# Antibody substitutions against a DUF1934 domain

The binder covers a patch of strands and an adjoining loop on a DUF1934 domain-containing protein from Bombilactobacillus. This surface mixes aromatic and aliphatic side chains with polar and charged ones. Every structure and binding effect described here is predicted by computation, not measured.

Target: MERNAQNVQVHLKTQVVQDGEINNYHVDQAGEVVRLGDKLYIRYQEAPAEQENENVKVIVKIDSDNQISIKRKVGNNLTTNMVFNQLAEQNFDYQTAFGALKLVSRTKKLNVLVAKAPFSGQIDLDYSLHSGDNLIGDYKLQLIFS

Starting antibody Fv: VH: EVQLVESGGGLIQPGGSLRLSCAASGFKLMSYDMSWVRQAPGKGLEWVSVIFAFGLTSYADSVKGRFTISRDNSKNTLYLQMSSLRAEDTAVYYCARDNTYSFLYWGQGTMVTVSS VL: DIQMTQSPFTLSASVGDRVTITCRASQSISNRLNWYQQKPGKAPKLLIYAASNLQSGVPSRFSGSESGTDFTLTISSLQPEDFATYYCQQSYGGQATFGQGTKVEIK

Co-folded model of the target and the binder:
Amino acid sequence: MERNAQNVQVHLKTQVVQDGEINNYHVDQAGEVVRLGDKLYIRYQEAPAEQENENVKVIVKIDSDNQISIKRKVGNNLTTNMVFNQLAEQNFDYQTAFGALKLVSRTKKLNVLVAKAPFSGQIDLDYSLHSGDNLIGDYKLQLIFS
Amino acid sequence: EVQLVESGGGLIQPGGSLRLSCAASGFKLMSYDMSWVRQAPGKGLEWVSVIFAFGLTSYADSVKGRFTISRDNSKNTLYLQMSSLRAEDTAVYYCARDNTYSFLYWGQGTMVTVSS
Amino acid sequence: DIQMTQSPFTLSASVGDRVTITCRASQSISNRLNWYQQKPGKAPKLLIYAASNLQSGVPSRFSGSESGTDFTLTISSLQPEDFATYYCQQSYGGQATFGQGTKVEIK
Repeated sequence: MERNAQNVQVHLKTQVVQDGEINNYHVDQAGEVVRLGDKLYIRYQEAPAEQENENVKVIVKIDSDNQISIKRKVGNNLTTNMVFNQLAEQNFDYQTAFGALKLVSRTKKLNVLVAKAPFSGQIDLDYSLHSGDNLIGDYKLQLIFS
Repeated sequence: EVQLVESGGGLIQPGGSLRLSCAASGFKLMSYDMSWVRQAPGKGLEWVSVIFAFGLTSYADSVKGRFTISRDNSKNTLYLQMSSLRAEDTAVYYCARDNTYSFLYWGQGTMVTVSS
Repeated sequence: DIQMTQSPFTLSASVGDRVTITCRASQSISNRLNWYQQKPGKAPKLLIYAASNLQSGVPSRFSGSESGTDFTLTISSLQPEDFATYYCQQSYGGQATFGQGTKVEIK
């Protein structure tokens, strides 16, 4: 139920290193945080669209000190549920119009800090994505909510 | 309203280079996986390249090493840089937005003709 | 490699006819099959995704079904605007994703 939802501003920065090139991406969106037991869910719409079924929705789940997941939907279609675990690599699918990509995440660093007063938080996540043995890219992600 | 408008097609000699553009409106291009799909005259559809929202790119074997997909998020525009063009690259080139399972939105296409 | 065999290549029909187009995959592709309509000089238009889901704004006379590796697009009562070329497209994997097309012509 949404009575535990708190409105926040979400700031996301991602640095991507792929084939020797560095790219930086930013998202600044209103969102909300929902607490269910020991889990936190950060929800925001990355790219609002005129039609609800075309919005890009992101749900970041803080599952434990060692694991988060990032779920991405276009409308109601789940594109991917990326899982990042400091202790083990994780397998997941990324859905596309030309098939599913089978990807592997390898987490180098995961730090999660949540403050209660004022309510805010920060996720720092360094990881690489792989397809089979092939490196796709290295990622440094920072998400701040407040 | 979602719109995709391709431009930059034309007549080019084999071995030449050409850059196609796809101007997007009604949505943030950076938030979607975007593809180029081509259609040779009288033939079927062929996927060419994708740029994922998270930045990864991929290419069909027939164009790998010769074509580069990119985007300029400040201009909300997708690009296809084509080089070392061959006669078999002659086609209408469409940009298309990926909605996870299918290509929902398409541009009108731009014609590339590679001929001596 | 997944091969998509679309049939027939050409179909002649009259307004009001029930039209059936078949696409066969060389291996299992789950429900990862889409149908597009294309009119001359125009881009493809999505009709059906995930084998049987009707895209928003597409008339209810269009439907899709699957049986094993056979996928069917049905037009229950053909309308004048339905004369076009139809493509299946597998979204399961690989690069040979589209069928060869079926041209639906007026009888």

H: and L: mark the binder's heavy and light chains, each numbered sequentially; target residues have no prefix. Each design is compared with the template, the best design so far.

At the outset, H:Trp47, H:Val50 and H:Phe52 gather around Phe98 in the target loop. H:Asp33 hydrogen-bonds to Tyr94, and H:Arg97 forms a salt bridge with Glu54.

## Design 1

H:L56I makes predicted binding weaker. In CDR-H2, isoleucine keeps leucine's contact with Ile136 and adds Ser131, but the binder shifts and H:Asp98 loses its hydrogen bond to the Ala97 backbone. The cost may lie in this shift rather than in the local fit.

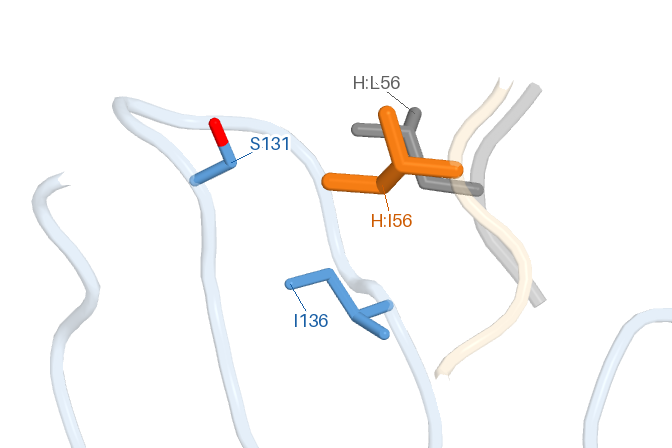
H:L56I near Ser131 and Ile136, with the old binder overlaid on the new pose (old side chain gray, new orange, target residues blue). The close-ups each come from a single predicted structure, whose polar contacts are dashed; the discussion ignores those that don't recur across predictions.

## Design 2

After H:A53D, H:D98N, H:Y101R and H:F103Y, the binder is expected to show a large loss in affinity. The three altered CDR-H3 residues touch Asn77, Thr96 and Ala97 in the template. The variant cannot be placed reliably, so contacts do not explain the loss.

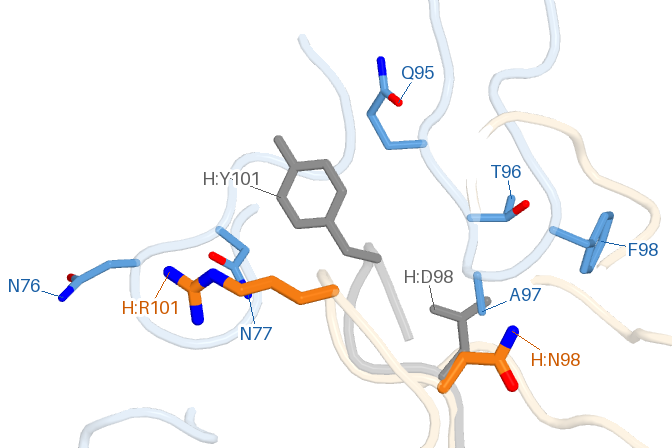
H:Y101R and H:D98N, overlaid on the template's pose near Asn77, Thr96 and Ala97.

## Design 3

Binding-wise, the L:Q89M variant is predicted to be impaired. This CDR-L3 glutamine hydrogen-bonds to the Ala97 backbone, a role methionine is poorly equipped to fill. That may account for the loss, although the variant's pose is too uncertain to tell.

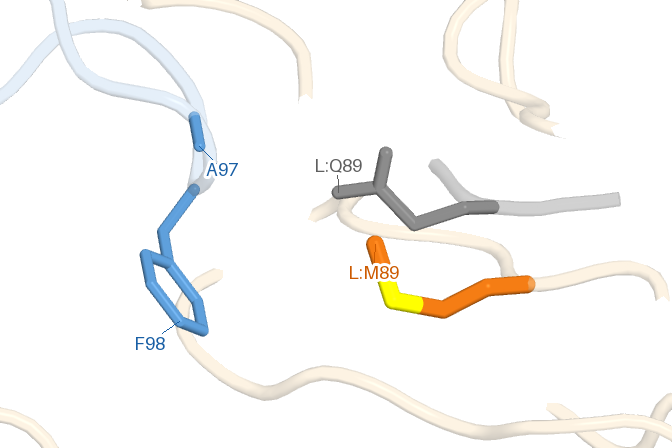
L:Q89M with Ala97 and Phe98.

## Design 4

With H:D98L and H:T100Y, predicted affinity increases. In CDR-H3, leucine trades aspartate's hydrogen bond to Ala97 for nonpolar contact with Ala97 and Phe98. Tyrosine leaves threonine's partners, including Thr79 and Thr96, to lie against Val56, Arg72 and Val74 and hydrogen-bond to Arg72. The pose shifts as well.

Better burial of nonpolar surface is a plausible cause, but neither substitution is tested alone. This design becomes the template.

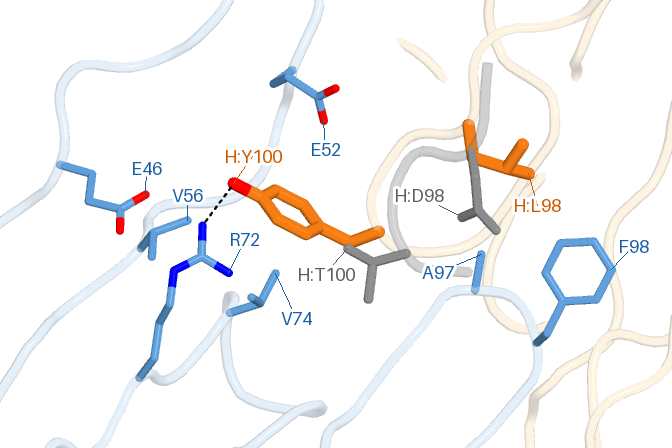
H:T100Y and H:D98L near Val56, Arg72, Val74 and Phe98, with the old binder overlaid on the new pose.

## Design 5

Together, H:Y32G, H:F52L, H:Y100I and L:R32K make predicted binding much weaker. H:Leu52 keeps Thr96 but loses the ring's contacts with Phe98 and Leu101, while L:Lys32 lacks arginine's hydrogen bonds to Gln95 and the Thr96 backbone. H:Ile100 moves from Val56 and Arg72 toward Thr79 and Ala97, and H:Gly32 gives up only a marginal contact. Loosening the target loop from both chains probably contributes.

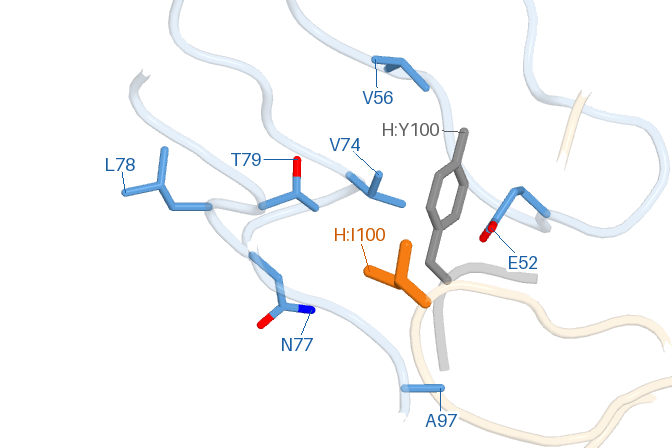
H:Y100I among Val56, Val74, Thr79 and Ala97.

## Design 6

After H:A53G and H:Y105R, the binder is expected to show roughly the template's affinity. Neither alanine nor glycine at H:53 makes lasting contact. At the end of CDR-H3, arginine stays against Gln51 and hydrogen-bonds to it, perhaps offsetting tyrosine's lost bond to the Glu50 backbone. The template is kept.

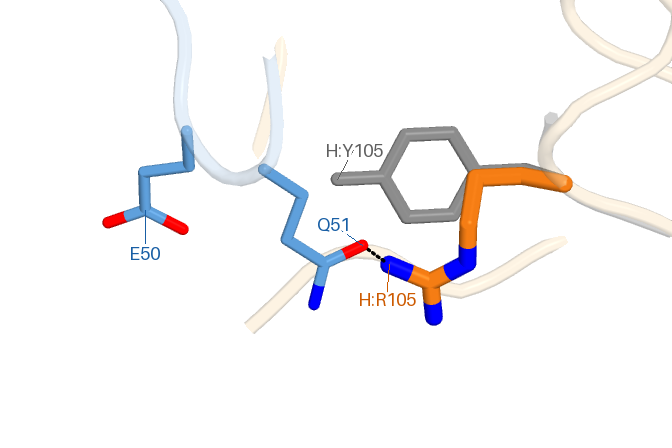
H:Y105R beside Glu50 and Gln51.

## Design 7

Binding-wise, the variant with H:F54Y and H:F103M is predicted to be impaired. Methionine preserves the contact of H:103 with Phe98. Tyrosine in CDR-H2 keeps Tyr94 but loses Leu101, Leu103 and Ile136. Its hydroxyl may suit this hydrophobic cluster poorly, though the pairing leaves the cause unproven.

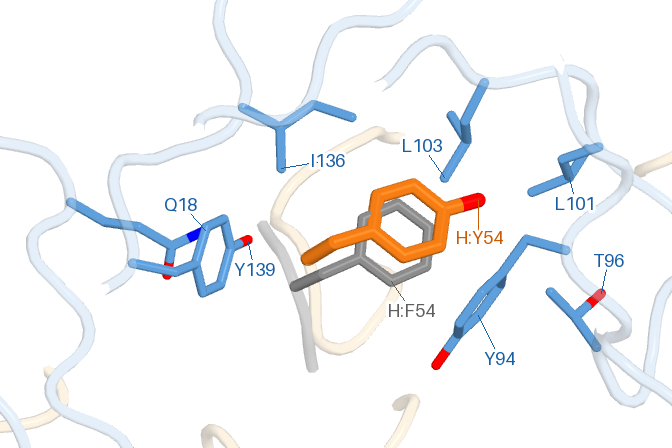
H:F54Y with Tyr94, Leu101, Leu103 and Ile136.

## Design 8

With H:L98I, H:N99R, H:Y101D and L:Y49F, predicted affinity decreases. H:Ile98 keeps Phe98 but loses Ala97, and H:Arg99 finds no stable partner. H:Asp101 gives up tyrosine's contacts with Glu54, Val74, Asn77 and Leu78. In the framework, L:Phe49 lacks the hydroxyl that bonds to Glu54. The binder shifts, and any of these losses could contribute.

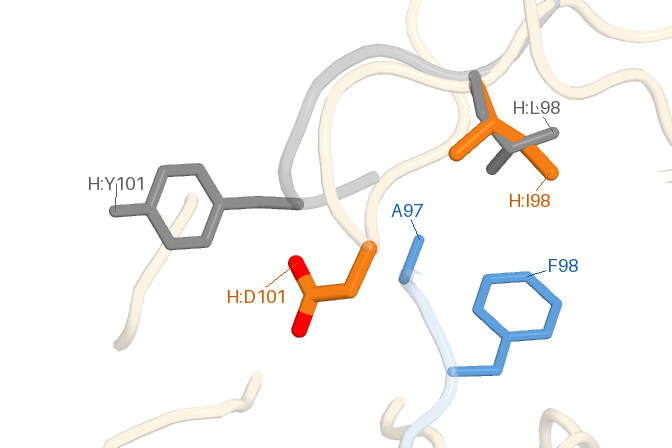
H:Y101D and H:L98I near Ala97 and Phe98, with the old binder overlaid on the new pose.

## Design 9

L:Q95R makes essentially no difference to predicted binding. Glutamine and arginine both only graze Phe98, so the added charge in CDR-L3 seems to have little to act on. The template is kept.

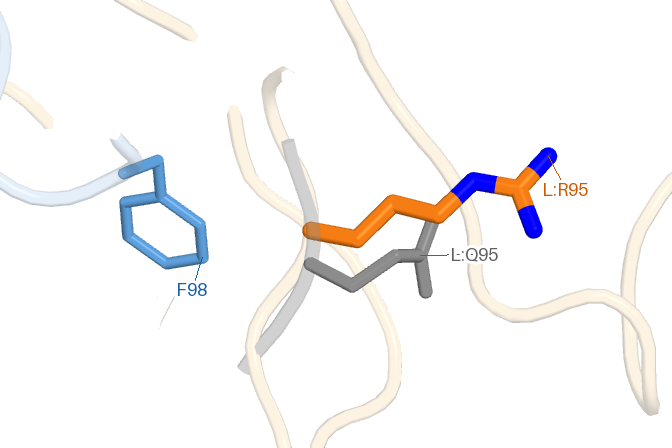
L:Q95R beside Phe98.

## Design 10

After H:L56F and H:Y105D, the binder is expected to show a loss in affinity. Despite its size, phenylalanine makes less contact with Ser131 than leucine does. Aspartate loses tyrosine's bond to the Glu50 backbone and most of its contact with Gln51. A short acidic side chain may be unwelcome near this glutamate, but the two effects cannot be separated.

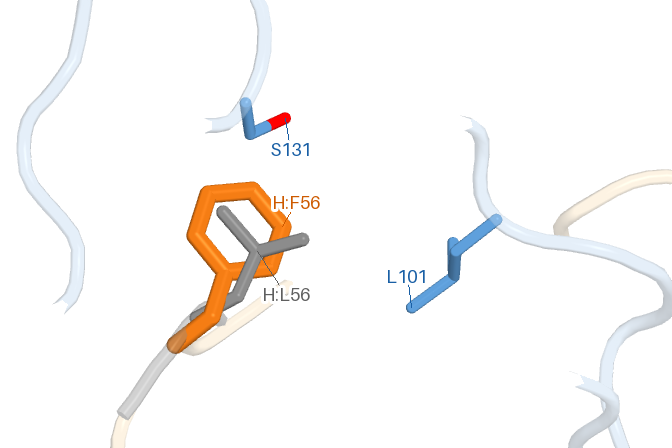
H:L56F near Leu101 and Ser131.

## Design 11

Binding-wise, the L:S91G variant is predicted to be improved. Serine's hydrogen bond to the Ala97 backbone gives way to a bond between the backbones of L:Gly91 and Gly99. Removing the side chain may let CDR-L3 settle more comfortably against the target loop. This design becomes the template.

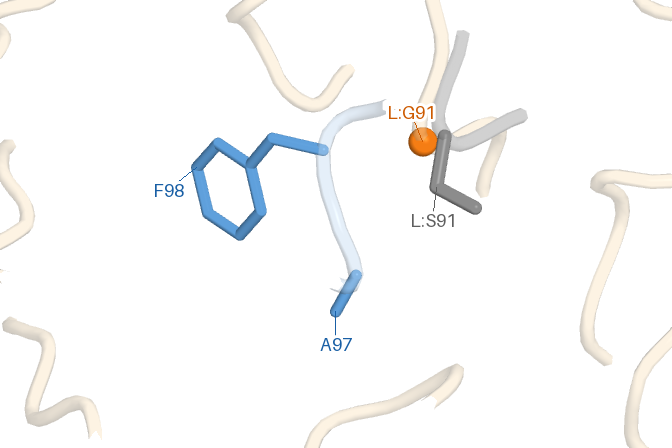
L:S91G beside Ala97 and Phe98.

## Design 12

The H:Y101F variant's predicted affinity decreases. Without its hydroxyl, the ring exchanges Glu54 and Leu78 for Asn77, and the bond between L:Gly91 and Gly99 disappears. The template's tyrosine shows no hydrogen bond to the target, so the hydroxyl may act indirectly by positioning CDR-H3.

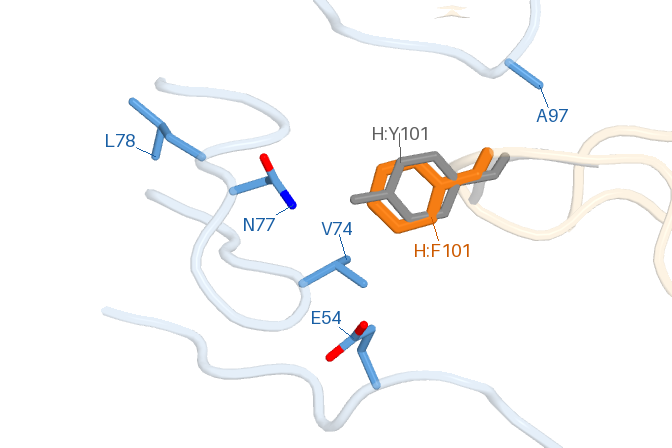
H:Y101F among Glu54, Asn77 and Leu78.

## Design 13

Together, H:S35W, H:F54I, H:G55I and H:R97K make predicted binding weaker. H:Trp35 reaches Phe98, but H:Trp47 and H:Val50 lose it as the pose shifts. H:Ile54 gains Met82 while leaving Leu101, Leu103 and Ile136. H:Ile55 meets Thr14, Val16 and Tyr25, and H:Lys97 makes no lasting contact. The added bulk appears to displace existing contacts as it creates new ones.

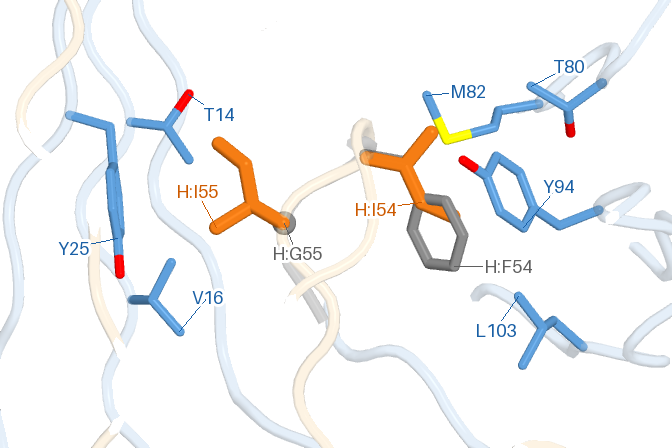
H:F54I and H:G55I near Val16, Tyr25, Met82 and Tyr94, with the old binder overlaid on the new pose.

## Design 14

After H:G55V, H:Y100K, H:Y105Q and L:Q95W, the binder is expected to show a large loss in affinity. H:Lys100 leaves Val56 and Val74 for Thr79, Gln95 and the Ala97 backbone. H:Gln105 loses the bond to Glu50, while H:Val55 and L:Trp95 only brush the target. L:Gly93 also loses its backbone bond to Phe98. No single change clearly accounts for so large a drop.

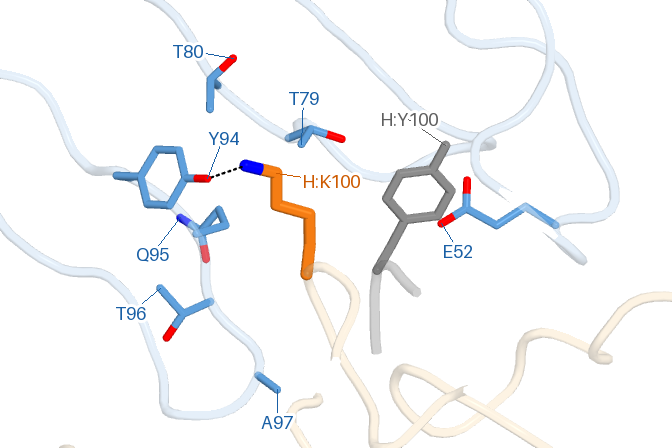
H:Y100K near Thr79, Gln95 and Ala97.

## Design 15

Binding-wise, the H:Y105M variant is predicted to be about unchanged. Methionine still rests against Gln51 but lacks the hydrogen bond to the Glu50 backbone, suggesting that this bond is dispensable. The template is kept.

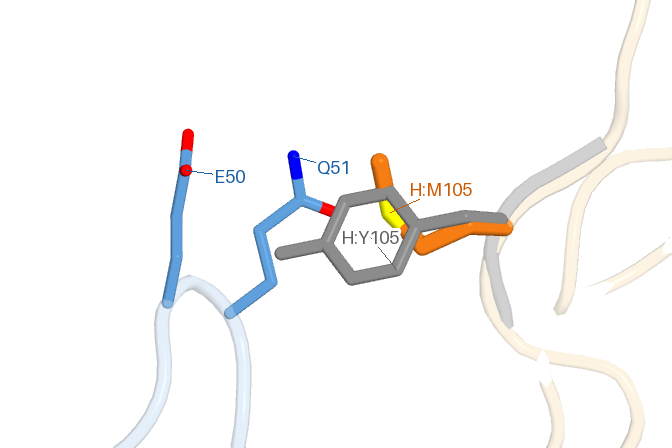
H:Y105M beside Glu50 and Gln51.

## Design 16

With H:A53I, H:L56I, H:Y100T and L:Q95R, predicted affinity increases. H:Ile53 reaches Arg72 and Tyr94, where alanine only grazes Gln18. As the pose shifts, H:Ile56 moves from Ser131 onto Leu101, Leu103 and Ile136. H:Thr100 gives up Val56 and Val74 but forms a backbone bond with Ala97, and L:Arg95 remains peripheral.

Fuller hydrophobic contact by CDR-H2 may explain the gain. Because H:L56I alone is unfavorable in Design 1, its value seems to depend on the surrounding residues and pose. All four substitutions are carried forward.

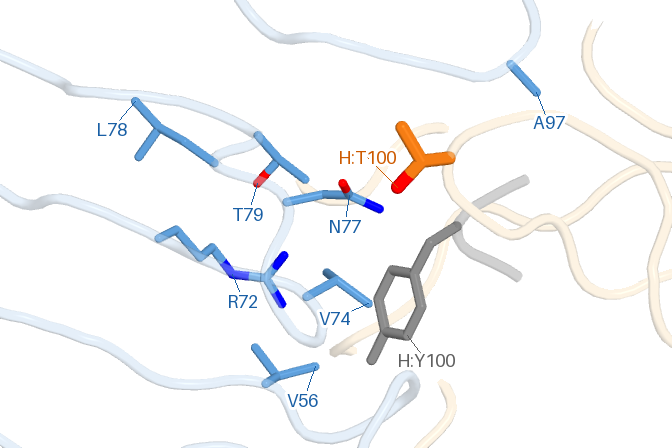
H:Y100T near Val56, Val74 and Ala97, with the old binder overlaid on the new pose.

## What the target wants from a binder

Design 16 is the best overall, with a confidently modelled interface and far stronger predicted binding than the start. It carries H:A53I, H:L56I, H:D98L, L:S91G and L:Q95R, with H:100 restored to threonine.

Final sequence: VH: EVQLVESGGGLIQPGGSLRLSCAASGFKLMSYDMSWVRQAPGKGLEWVSVIFIFGITSYADSVKGRFTISRDNSKNTLYLQMSSLRAEDTAVYYCARLNTYSFLYWGQGTMVTVSS VL: DIQMTQSPFTLSASVGDRVTITCRASQSISNRLNWYQQKPGKAPKLLIYAASNLQSGVPSRFSGSESGTDFTLTISSLQPEDFATYYCQQGYGGRATFGQGTKVEIK

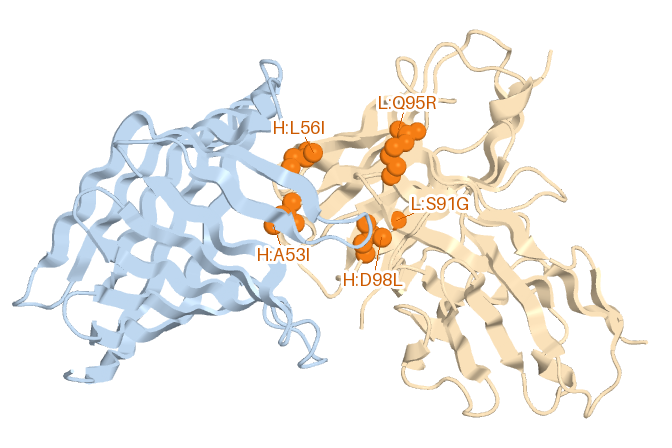
The final complex, with the target pale blue, the binder pale orange and side chains that differ from the start as orange spheres.

The predictions favor a hydrophobic enclosure for Phe98, built from H:Trp47, H:Val50, H:Phe52, H:Leu98, H:Phe103 and L:Ala96. They also favor satisfying the target loop's backbone, here through hydrogen bonds from H:Thr100, L:Arg32 and the main chain of L:Tyr92 to L:Gly94. Glycine is preferred to serine at L:91.

On the neighboring strands, the favored design covers Tyr94 and the nearby leucines with nonpolar CDR-H2 side chains: phenylalanine at H:52 and H:54, and isoleucine at H:53 and H:56. Polar partners complete the interface, with H:Asp33 bonding to Tyr94 and H:Arg97 pairing with Glu54. L:95 tolerates arginine and H:105 tolerates methionine or arginine, while H:100 accommodates tyrosine or threonine in different settings.

The predictions argue against methionine at L:89 and against removing the hydroxyl of H:Tyr101. Less certainly, because these changes come in groups, they disfavor shrinking H:Phe52, replacing H:Phe54 or L:Arg32, adding bulk at H:Gly55, and placing aspartate at H:101 or H:105.